# Redesigning an antibody Fv against beta-L-arabinobiosidase

The target is beta-L-arabinobiosidase (HypBA2) from Bifidobacterium longum subsp. longum, and the sequence used here may represent a single domain. The site spans several strands and nearby loops, a largely polar surface with some aromatic and aliphatic side chains.

Target sequence: TNVDSASKSTTNVAKDADVTGTTYAEKDTNYPAKNAVDGKTVMESFWGTKGSENKTDTLNIKFKDGKQKIDDIRLYFYQSSSSQTISGYAEPANYKLEYQKDDGTWAPIADQVRTPNYAGANYNRIQFTPVETTTIRVTFTPQAGMAVGVKEIEAYNT

Starting Fv: VH: QVQLVQSGAEVKKPGASVKVSCKAFGYTFTGHALHWVRQAPGQGLEWVGWINPNSGDTNYAQKFQGRVTMTRDTSISTAYMELSRLRSDDTAVYYCARVRWGYEAFDIWGQGTMVTVSS VL: DIQMTQSPSSVSASVGDRVTIACRASESISSYLNWYQQRPGKAPQLLIYAASRLQSGVPSRFSGSGSGTDFTLTINSLQPEDFATYYCQQSWYYPWTFGGGTKLEIK

Here is the predicted structure of the unmutated complex.
Amino acid sequence: TNVDSASKSTTNVAKDADVTGTTYAEKDTNYPAKNAVDGKTVMESFWGTKGSENKTDTLNIKFKDGKQKIDDIRLYFYQSSSSQTISGYAEPANYKLEYQKDDGTWAPIADQVRTPNYAGANYNRIQFTPVETTTIRVTFTPQAGMAVGVKEIEAYNT
Amino acid sequence: QVQLVQSGAEVKKPGASVKVSCKAFGYTFTGHALHWVRQAPGQGLEWVGWINPNSGDTNYAQKFQGRVTMTRDTSISTAYMELSRLRSDDTAVYYCARVRWGYEAFDIWGQGTMVTVSS
Amino acid sequence: DIQMTQSPSSVSASVGDRVTIACRASESISSYLNWYQQRPGKAPQLLIYAASRLQSGVPSRFSGSGSGTDFTLTINSLQPEDFATYYCQQSWYYPWTFGGGTKLEIK
């Protein structure tokens, strides 16, 4: 039997990942990048870009256990509502998924099947032809006048 | 076979509007973004904008903001682009094109619709 | 907006030749660079996506390379059906923008 294959298909390899290299300076937010990989999808545990002057911001995810084979990414966005004290957040207008190749350069994750097809309000599942990598990054284009909040990013080998 | 089929050529006067249709065949219409790209005679390609056929959400190039409207009818797998207050420099072939997620590329193009704006 | 500069604007070559077309982005677009072929009177067709990946059904004599700002389309062993105009296009940031095109004429 292939115990390793079954075991990896249930493990979120992005949990507790190194988020160094994420573009938004944490000094200006109460919502640091580590919140996107802490295993929590609750409303107030998210990486937030409010106050960022960047056109886009990139969440950088280096897997703590080194090189992993992945084919399934799950993204959970935070969005503000009129009943919440945290304002100015909506799902991004677009997000781009990339993996780091062995030579250190970045490539788009190709052949993606997204559910839903553009950024959904909360849960997004992205399935793709497997890649082997130590690091993924996601670059977000915000909606006009809004910031992006990422409650969690997960990565699996399914 | 996967294809996009567009409505026929149009001749319009300055100040009029035109509505071009794009019917999808052979794939799930709501599963891919649909973009519009135009090409003036003898010129290169210019991006107009896109529609998410599932939600109806749109994004337009700033140049066309306020003059272009993109819509769709999911029951007949058809997208539409309407351009108003036409000028002679809107004369172009208008293409619809499907985007595949991940590499953000136009993998299927309609045959194009010539729109001629002349006095 | 990201400006895409394509060179040369035209090239004449013989069947069997190797042709290289360059495309430069005004800022980094990672590998979000696509190449299209447009034959006279026809819609564009996708050749290369993600800088270097060959679209299904495209002959292997076409290849793409580059990342960041500098990209190249190469056609090896040019064939008569390769007479067309070639466009690069970035899909990194809206508005999506195209290069000015390279017209390839077969001698």

All structures and outcomes described here are computed, and none has been measured in an experiment. Numbering runs sequentially along each chain, without an antibody numbering scheme. Binder residues are marked VH or VL, and unmarked residues belong to the target. Each design is built on the best one so far, called the baseline, and compared with it.

## Design 1: VH W101H/G102A/E104D and VL Y93T

Combining VH W101H/G102A/E104D with VL Y93T is predicted to be severely damaging. In the starting Fv, VH Trp101 in CDR-H3 lies against target Arg114, Asn117 and Tyr118, while VL Tyr93 in CDR-L3 rests on Lys55 and Thr56. VH Gly102 and VH Glu104 only graze the surface. The variant cannot be placed reliably on the target, so its contacts cannot show which replacement is responsible. The baseline stays.

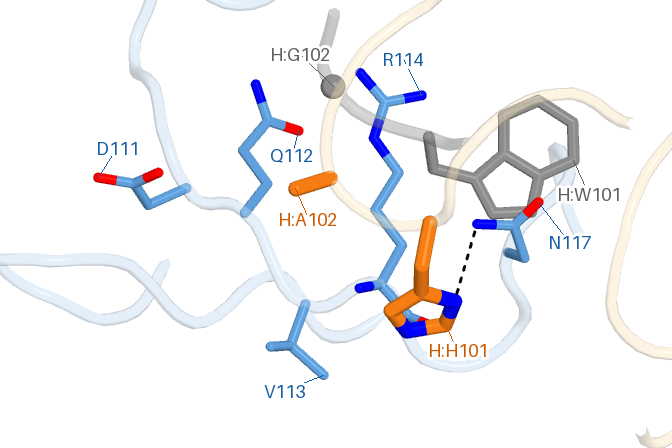
VH W101H/G102A near target Gln112, Arg114 and Asn117, with the old binder laid onto the new pose, old side chains in gray, new ones in orange and target residues in blue. In every panel, a dashed line is a polar contact in that particular model; a bond that most other predictions lack is treated as absent in the text.

## Design 2: VH W101H

On its own, VH W101H ranks lower and is dropped. The Fv adopts a different pose, in which the histidine meets target Glu53 and hydrogen-bonds to the Asn54 backbone. The broad indole that covered Arg114, Asn117 and Tyr118 may be needed to hold the pose in this particular sequence background.

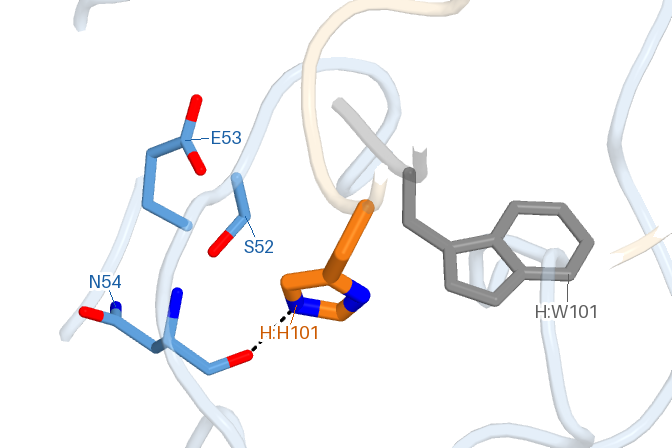
VH W101H beside target Ser52, Glu53 and Asn54, with the old binder superposed on the new pose.

## Design 3: VH G102A

VH G102A is predicted to be tolerated, with no clear gain. Glycine only brushes target Pro108, Ile109 and Gln112, whereas alanine, one methyl larger, settles against Gln112. Elsewhere, VH Thr30 and VH Pro53 gain contact with Tyr118, but VH Asp57 approaches the like-charged Glu91 and VL Tyr93 loses its packing against Thr56. These effects may cancel, and the baseline is unchanged.

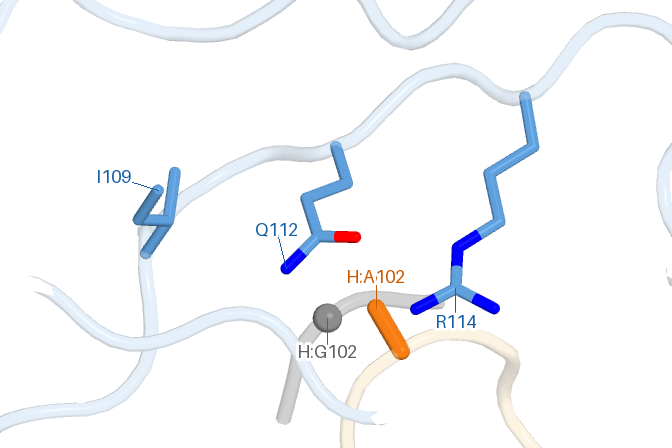
VH G102A among target Ile109, Gln112 and Arg114.

## Design 4: VH D57N/E104D and VL Y93T/W96Y

With VH D57N/E104D and VL Y93T/W96Y, the modelled interface improves. VH Asn57 in CDR-H2 hydrogen-bonds to target Gln143, where the aspartate had no stable partner. A neutral amide may also sit more comfortably near Glu91. VH Asp104 remains at the edge of Asn94, VL Thr93 keeps only faint contact with Lys55 and Thr56, and VL Tyr96 newly skims Asn94 and Lys96.

Neighbors gain as well: VH Tyr103 hydrogen-bonds to the backbone of Ile109 and Asp111, and the VL Tyr94 backbone bonds to Lys55. No single replacement can be credited, and all four enter the baseline.

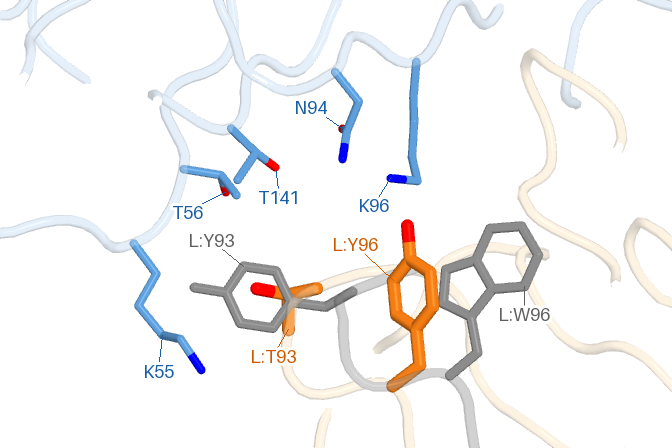
VL Y93T/W96Y with target Lys55, Thr56, Asn94 and Lys96.

## Design 5: VH N52W/G102H and VL W92H

The calculation strongly disfavors VH N52W/G102H with VL W92H, and the set is discarded. In the baseline, VH Asn52 touches target Tyr118, and VH Gly102 sits loosely by Lys96, Gln112 and Arg114. VL Trp92 covers Lys96, Glu98 and Thr139 while its backbone bonds to Lys96. Crowding at the VH positions or loss of the VL indole could be harmful, but there is no dependable new pose to decide between them.

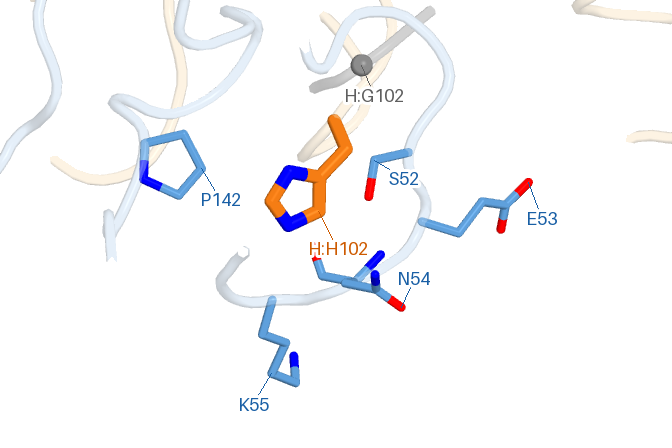
VH G102H near target Glu53, Asn54, Lys55 and Pro142, with the old binder overlaid on the new pose.

## Design 6: VL T93Y

The reversion VL T93Y comes out slightly behind in the prediction. Tyrosine lies against target Lys55, Thr56 and Thr141, covering more than threonine does, but the hydrogen bond from the VL Tyr94 backbone to Lys55 disappears. In this background, that loss may outweigh the added packing. The baseline keeps threonine.

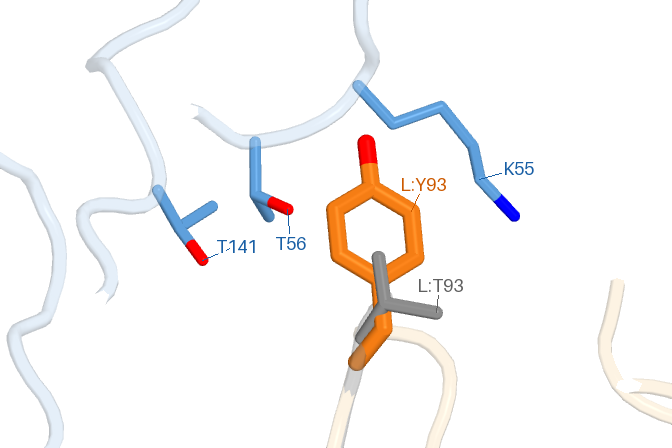
VL T93Y beside target Lys55, Thr56 and Thr141.

## Design 7: VH V99I/R100W/W101Y/G102A

The CDR-H3 set VH V99I/R100W/W101Y/G102A ranks slightly higher and becomes the baseline. VH positions 99 and 100 make no lasting target contact before or after. VH Tyr101 preserves the ring contact with Asn117 and Tyr118 and also reaches Asn94, through packing and a hydrogen bond from its own backbone. VH Ala102 rests on Gln112.

Around them, VH His32 hydrogen-bonds to Asn117, and salt bridges join VH Asp104 to Lys96 and VL Asp1 to Lys55. Hydrogen bonds from VL Trp92 to Lys96 and VL Tyr94 to Asn94 are lost, which may be why the group's net gain is small.

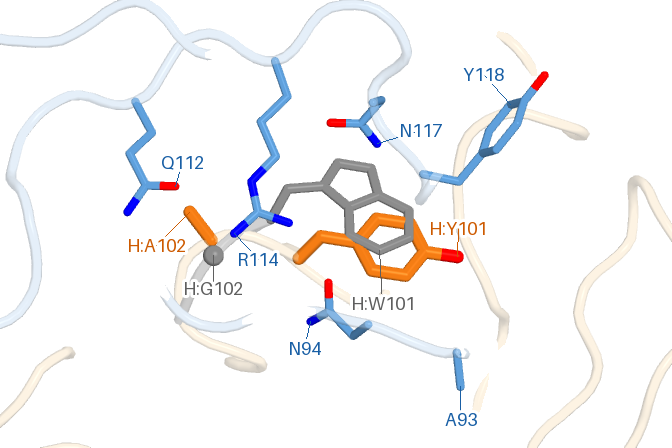
VH W101Y/G102A with target Asn94, Gln112, Asn117 and Tyr118.

## Design 8: VH H32Y and VL T93Y

Pairing VH H32Y with VL T93Y leaves the ranking about level. VH Tyr32 in CDR-H1 keeps the hydrogen bond to target Asn117 and adds packing there, while VL Tyr93 again covers Lys55, Thr56 and Thr141. The VL hydrogen bonds lost in design 7 return, but VH Tyr101 lets go of Asn94 and the VL Asp1 salt bridge breaks. The trade appears even, and neither replacement is kept.

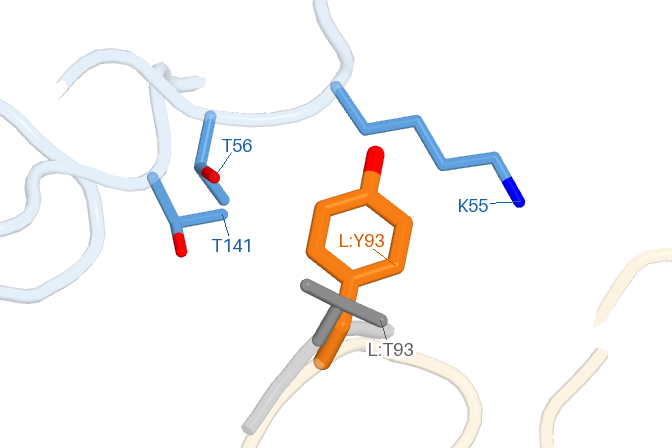
VL T93Y and target Lys55, Thr56 and Thr141.

## Design 9: VH G31S/Y101H

VH G31S/Y101H is neither favored nor disfavored by the calculation, so the baseline holds. The VH Ser31 backbone hydrogen-bonds to target Asn117, which glycine hardly reached. VH His101 still lies against Asn117 and Tyr118, with its backbone bond moving from Asn94 to Arg114. VH His32 exchanges its bond to Asn117 for packing. Unlike in design 2, histidine stays on this patch, perhaps because the surrounding interface now supports it.

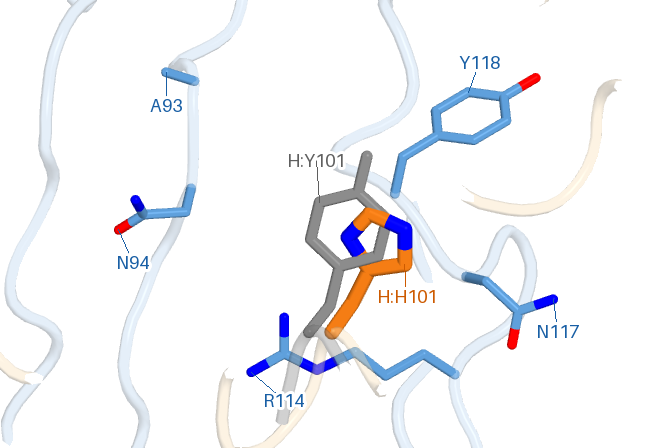
VH Y101H among target Asn94, Arg114, Asn117 and Tyr118.

## Design 10: VH A33F/Y101H

VH A33F/Y101H is predicted to be tolerated without benefit and is not adopted. VH Phe33 in CDR-H1 reaches target Tyr118, adding an aromatic contact that alanine lacked, and VH His101 behaves as in design 9. Possibly offsetting this, VH Asp104 loses a hydrogen bond to Asn94 and VL Asp1 its salt bridge to Lys55.

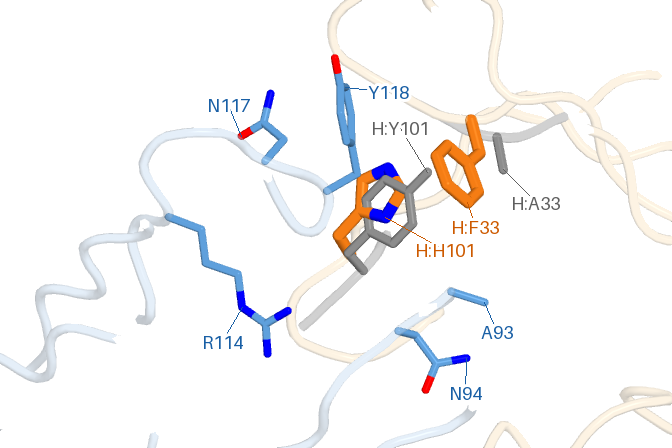
VH A33F/Y101H near target Arg114, Asn117 and Tyr118.

## Design 11: VH H32Y/A33W/Y101H

VH H32Y/A33W/Y101H ranks alongside the baseline, which remains in place. The large VH Trp33 spans target Ala93 and Tyr118, but VH Trp50 loses Ala93, suggesting that one indole merely takes over from another. VH Tyr32 touches Asn117 without the former hydrogen bond. VH His101 retains the packing against Asn117 and Tyr118 but gives up Asn94.

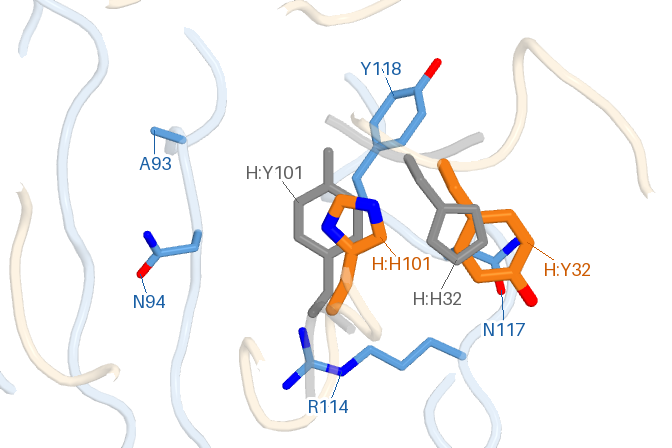
VH H32Y/Y101H with target Ala93, Asn94, Asn117 and Tyr118.

## Design 12: VH A33F/Y101H and VL T93Y

Together, VH A33F/Y101H and VL T93Y come out slightly ahead in the prediction and are carried forward. VH Phe33 joins VH His101 against target Tyr118, and the histidine's backbone bonds to Arg114. VL Tyr93 covers Lys55, Thr56 and Thr141, where threonine only grazed Thr56. The VL Trp92 backbone regains its bond to Lys96, although the salt bridges to Lys55 and Lys96 are lost.

Only VL T93Y separates this design from design 10, so the tyrosine appears to tip the balance. Since it is slightly unfavorable in design 6, its value seems to depend on the rest of the interface.

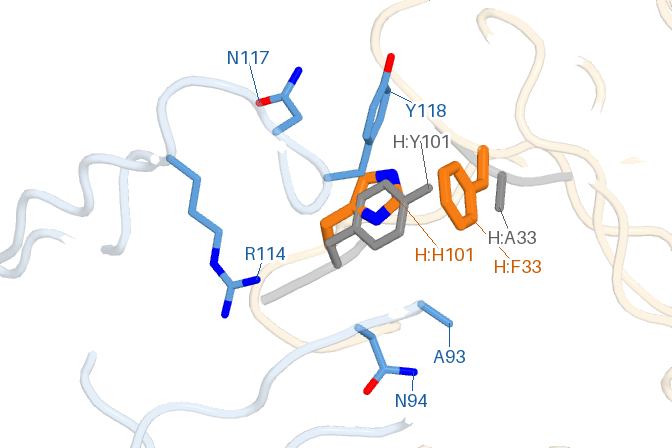
VH A33F/Y101H beside target Asn94, Arg114, Asn117 and Tyr118.

## Design 13: VH A102W and VL W92H/Y93D

The modelled interface deteriorates sharply with VH A102W and VL W92H/Y93D, and none is retained. The replacements remove side chains that rested on target Gln112, on Lys96 and Thr139, and on the patch around Lys55. No trustworthy pose emerges. As in design 5, a bulky residue at VH 102 accompanies loss of VL Trp92, so both are suspect but neither is isolated.

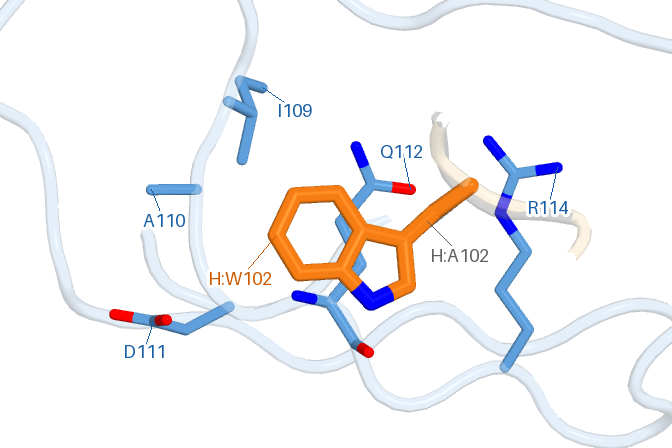
VH A102W near target Ile109, Asp111, Gln112 and Arg114, with the old and new side chains shown.

## Design 14: VH H32Y/F33A and VL Y93I

VH H32Y/F33A with VL Y93I ranks slightly lower and is set aside. VH Tyr32 contacts target Asn117 without histidine's hydrogen bond, and VH Ala33 falls short of Tyr118. VL Ile93 keeps Lys55 and Thr56 but misses Thr141. New packing of VH Asn54 against Tyr118 and a restored salt bridge from VH Asp104 to Lys96 may soften these losses.

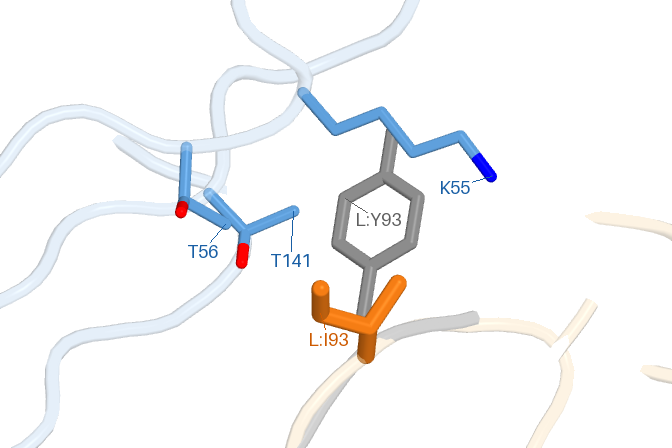
VL Y93I beside target Lys55, Thr56 and Thr141.

## Design 15: VH H32Y/F33A and VL Y93D

VH H32Y/F33A with VL Y93D is predicted to be damaging, and the baseline stands. VH Ala33 again misses target Tyr118, though VH Tyr32 does bond to Asn117 here. VL Asp93 forms a salt bridge with Lys55 but leaves Thr56 and Thr141, and the backbone bonds from VH Thr30 and VH Gly31 to Tyr118 and Asn117 vanish.

This design differs from design 14 only at VL 93, so aspartate appears less suitable than isoleucine. The charge pair may not repay the lost packing and the cost of stripping water from a carboxylate.

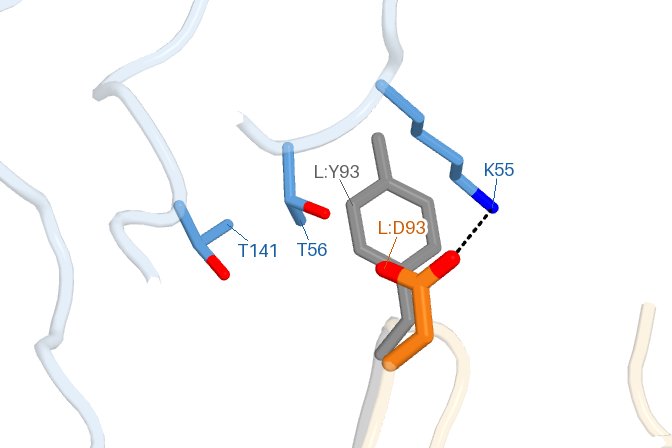
VL Y93D beside target Lys55, Thr56 and Thr141.

## The resulting Fv and the target's preferences

Design 12 is the best overall, ranking far higher than the start and having a confidently predicted interface. It carries VH A33F/D57N/V99I/R100W/W101H/G102A/E104D and VL W96Y, with VL 93 back at its original tyrosine.

Final Fv: VH: QVQLVQSGAEVKKPGASVKVSCKAFGYTFTGHFLHWVRQAPGQGLEWVGWINPNSGNTNYAQKFQGRVTMTRDTSISTAYMELSRLRSDDTAVYYCARIWHAYDAFDIWGQGTMVTVSS VL: DIQMTQSPSSVSASVGDRVTIACRASESISSYLNWYQQRPGKAPQLLIYAASRLQSGVPSRFSGSGSGTDFTLTINSLQPEDFATYYCQQSWYYPYTFGGGTKLEIK

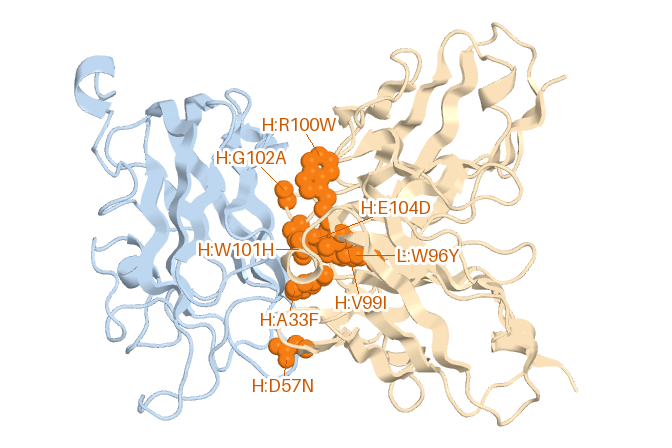
The whole final complex, with the target in pale blue, the binder in pale orange and side chains that differ from the start as orange spheres.

The predictions favor rings around target Asn117 and Tyr118, supplied by VH Phe33 and VH His101 and supported by hydrogen bonds from VH His32 and the CDR-H1 backbone. Tryptophan or tyrosine also serves at VH 101, while histidine is tolerated only after other changes. Nearby, they favor a small residue at VH 102 beside Gln112, and VH Tyr103 bonded to the backbone of that target loop. A neutral amide at VH 57 reaches Gln143, although it was only tested within a group.

On the VL side, the favored interface is largely aromatic. VL Tyr32 covers Lys96, Glu98 and Pro108, VL Trp92 lies against Lys96 and Thr139, and VL Tyr94 meets Asn94 and Thr141. An uncharged residue suits VL 93, with the choice between tyrosine and threonine depending on context.

The predictions argue against aspartate at VL 93 and against combining bulk at VH 102 with histidine at VL 92. They also show little reward for an added contact or salt bridge when others are lost along with it.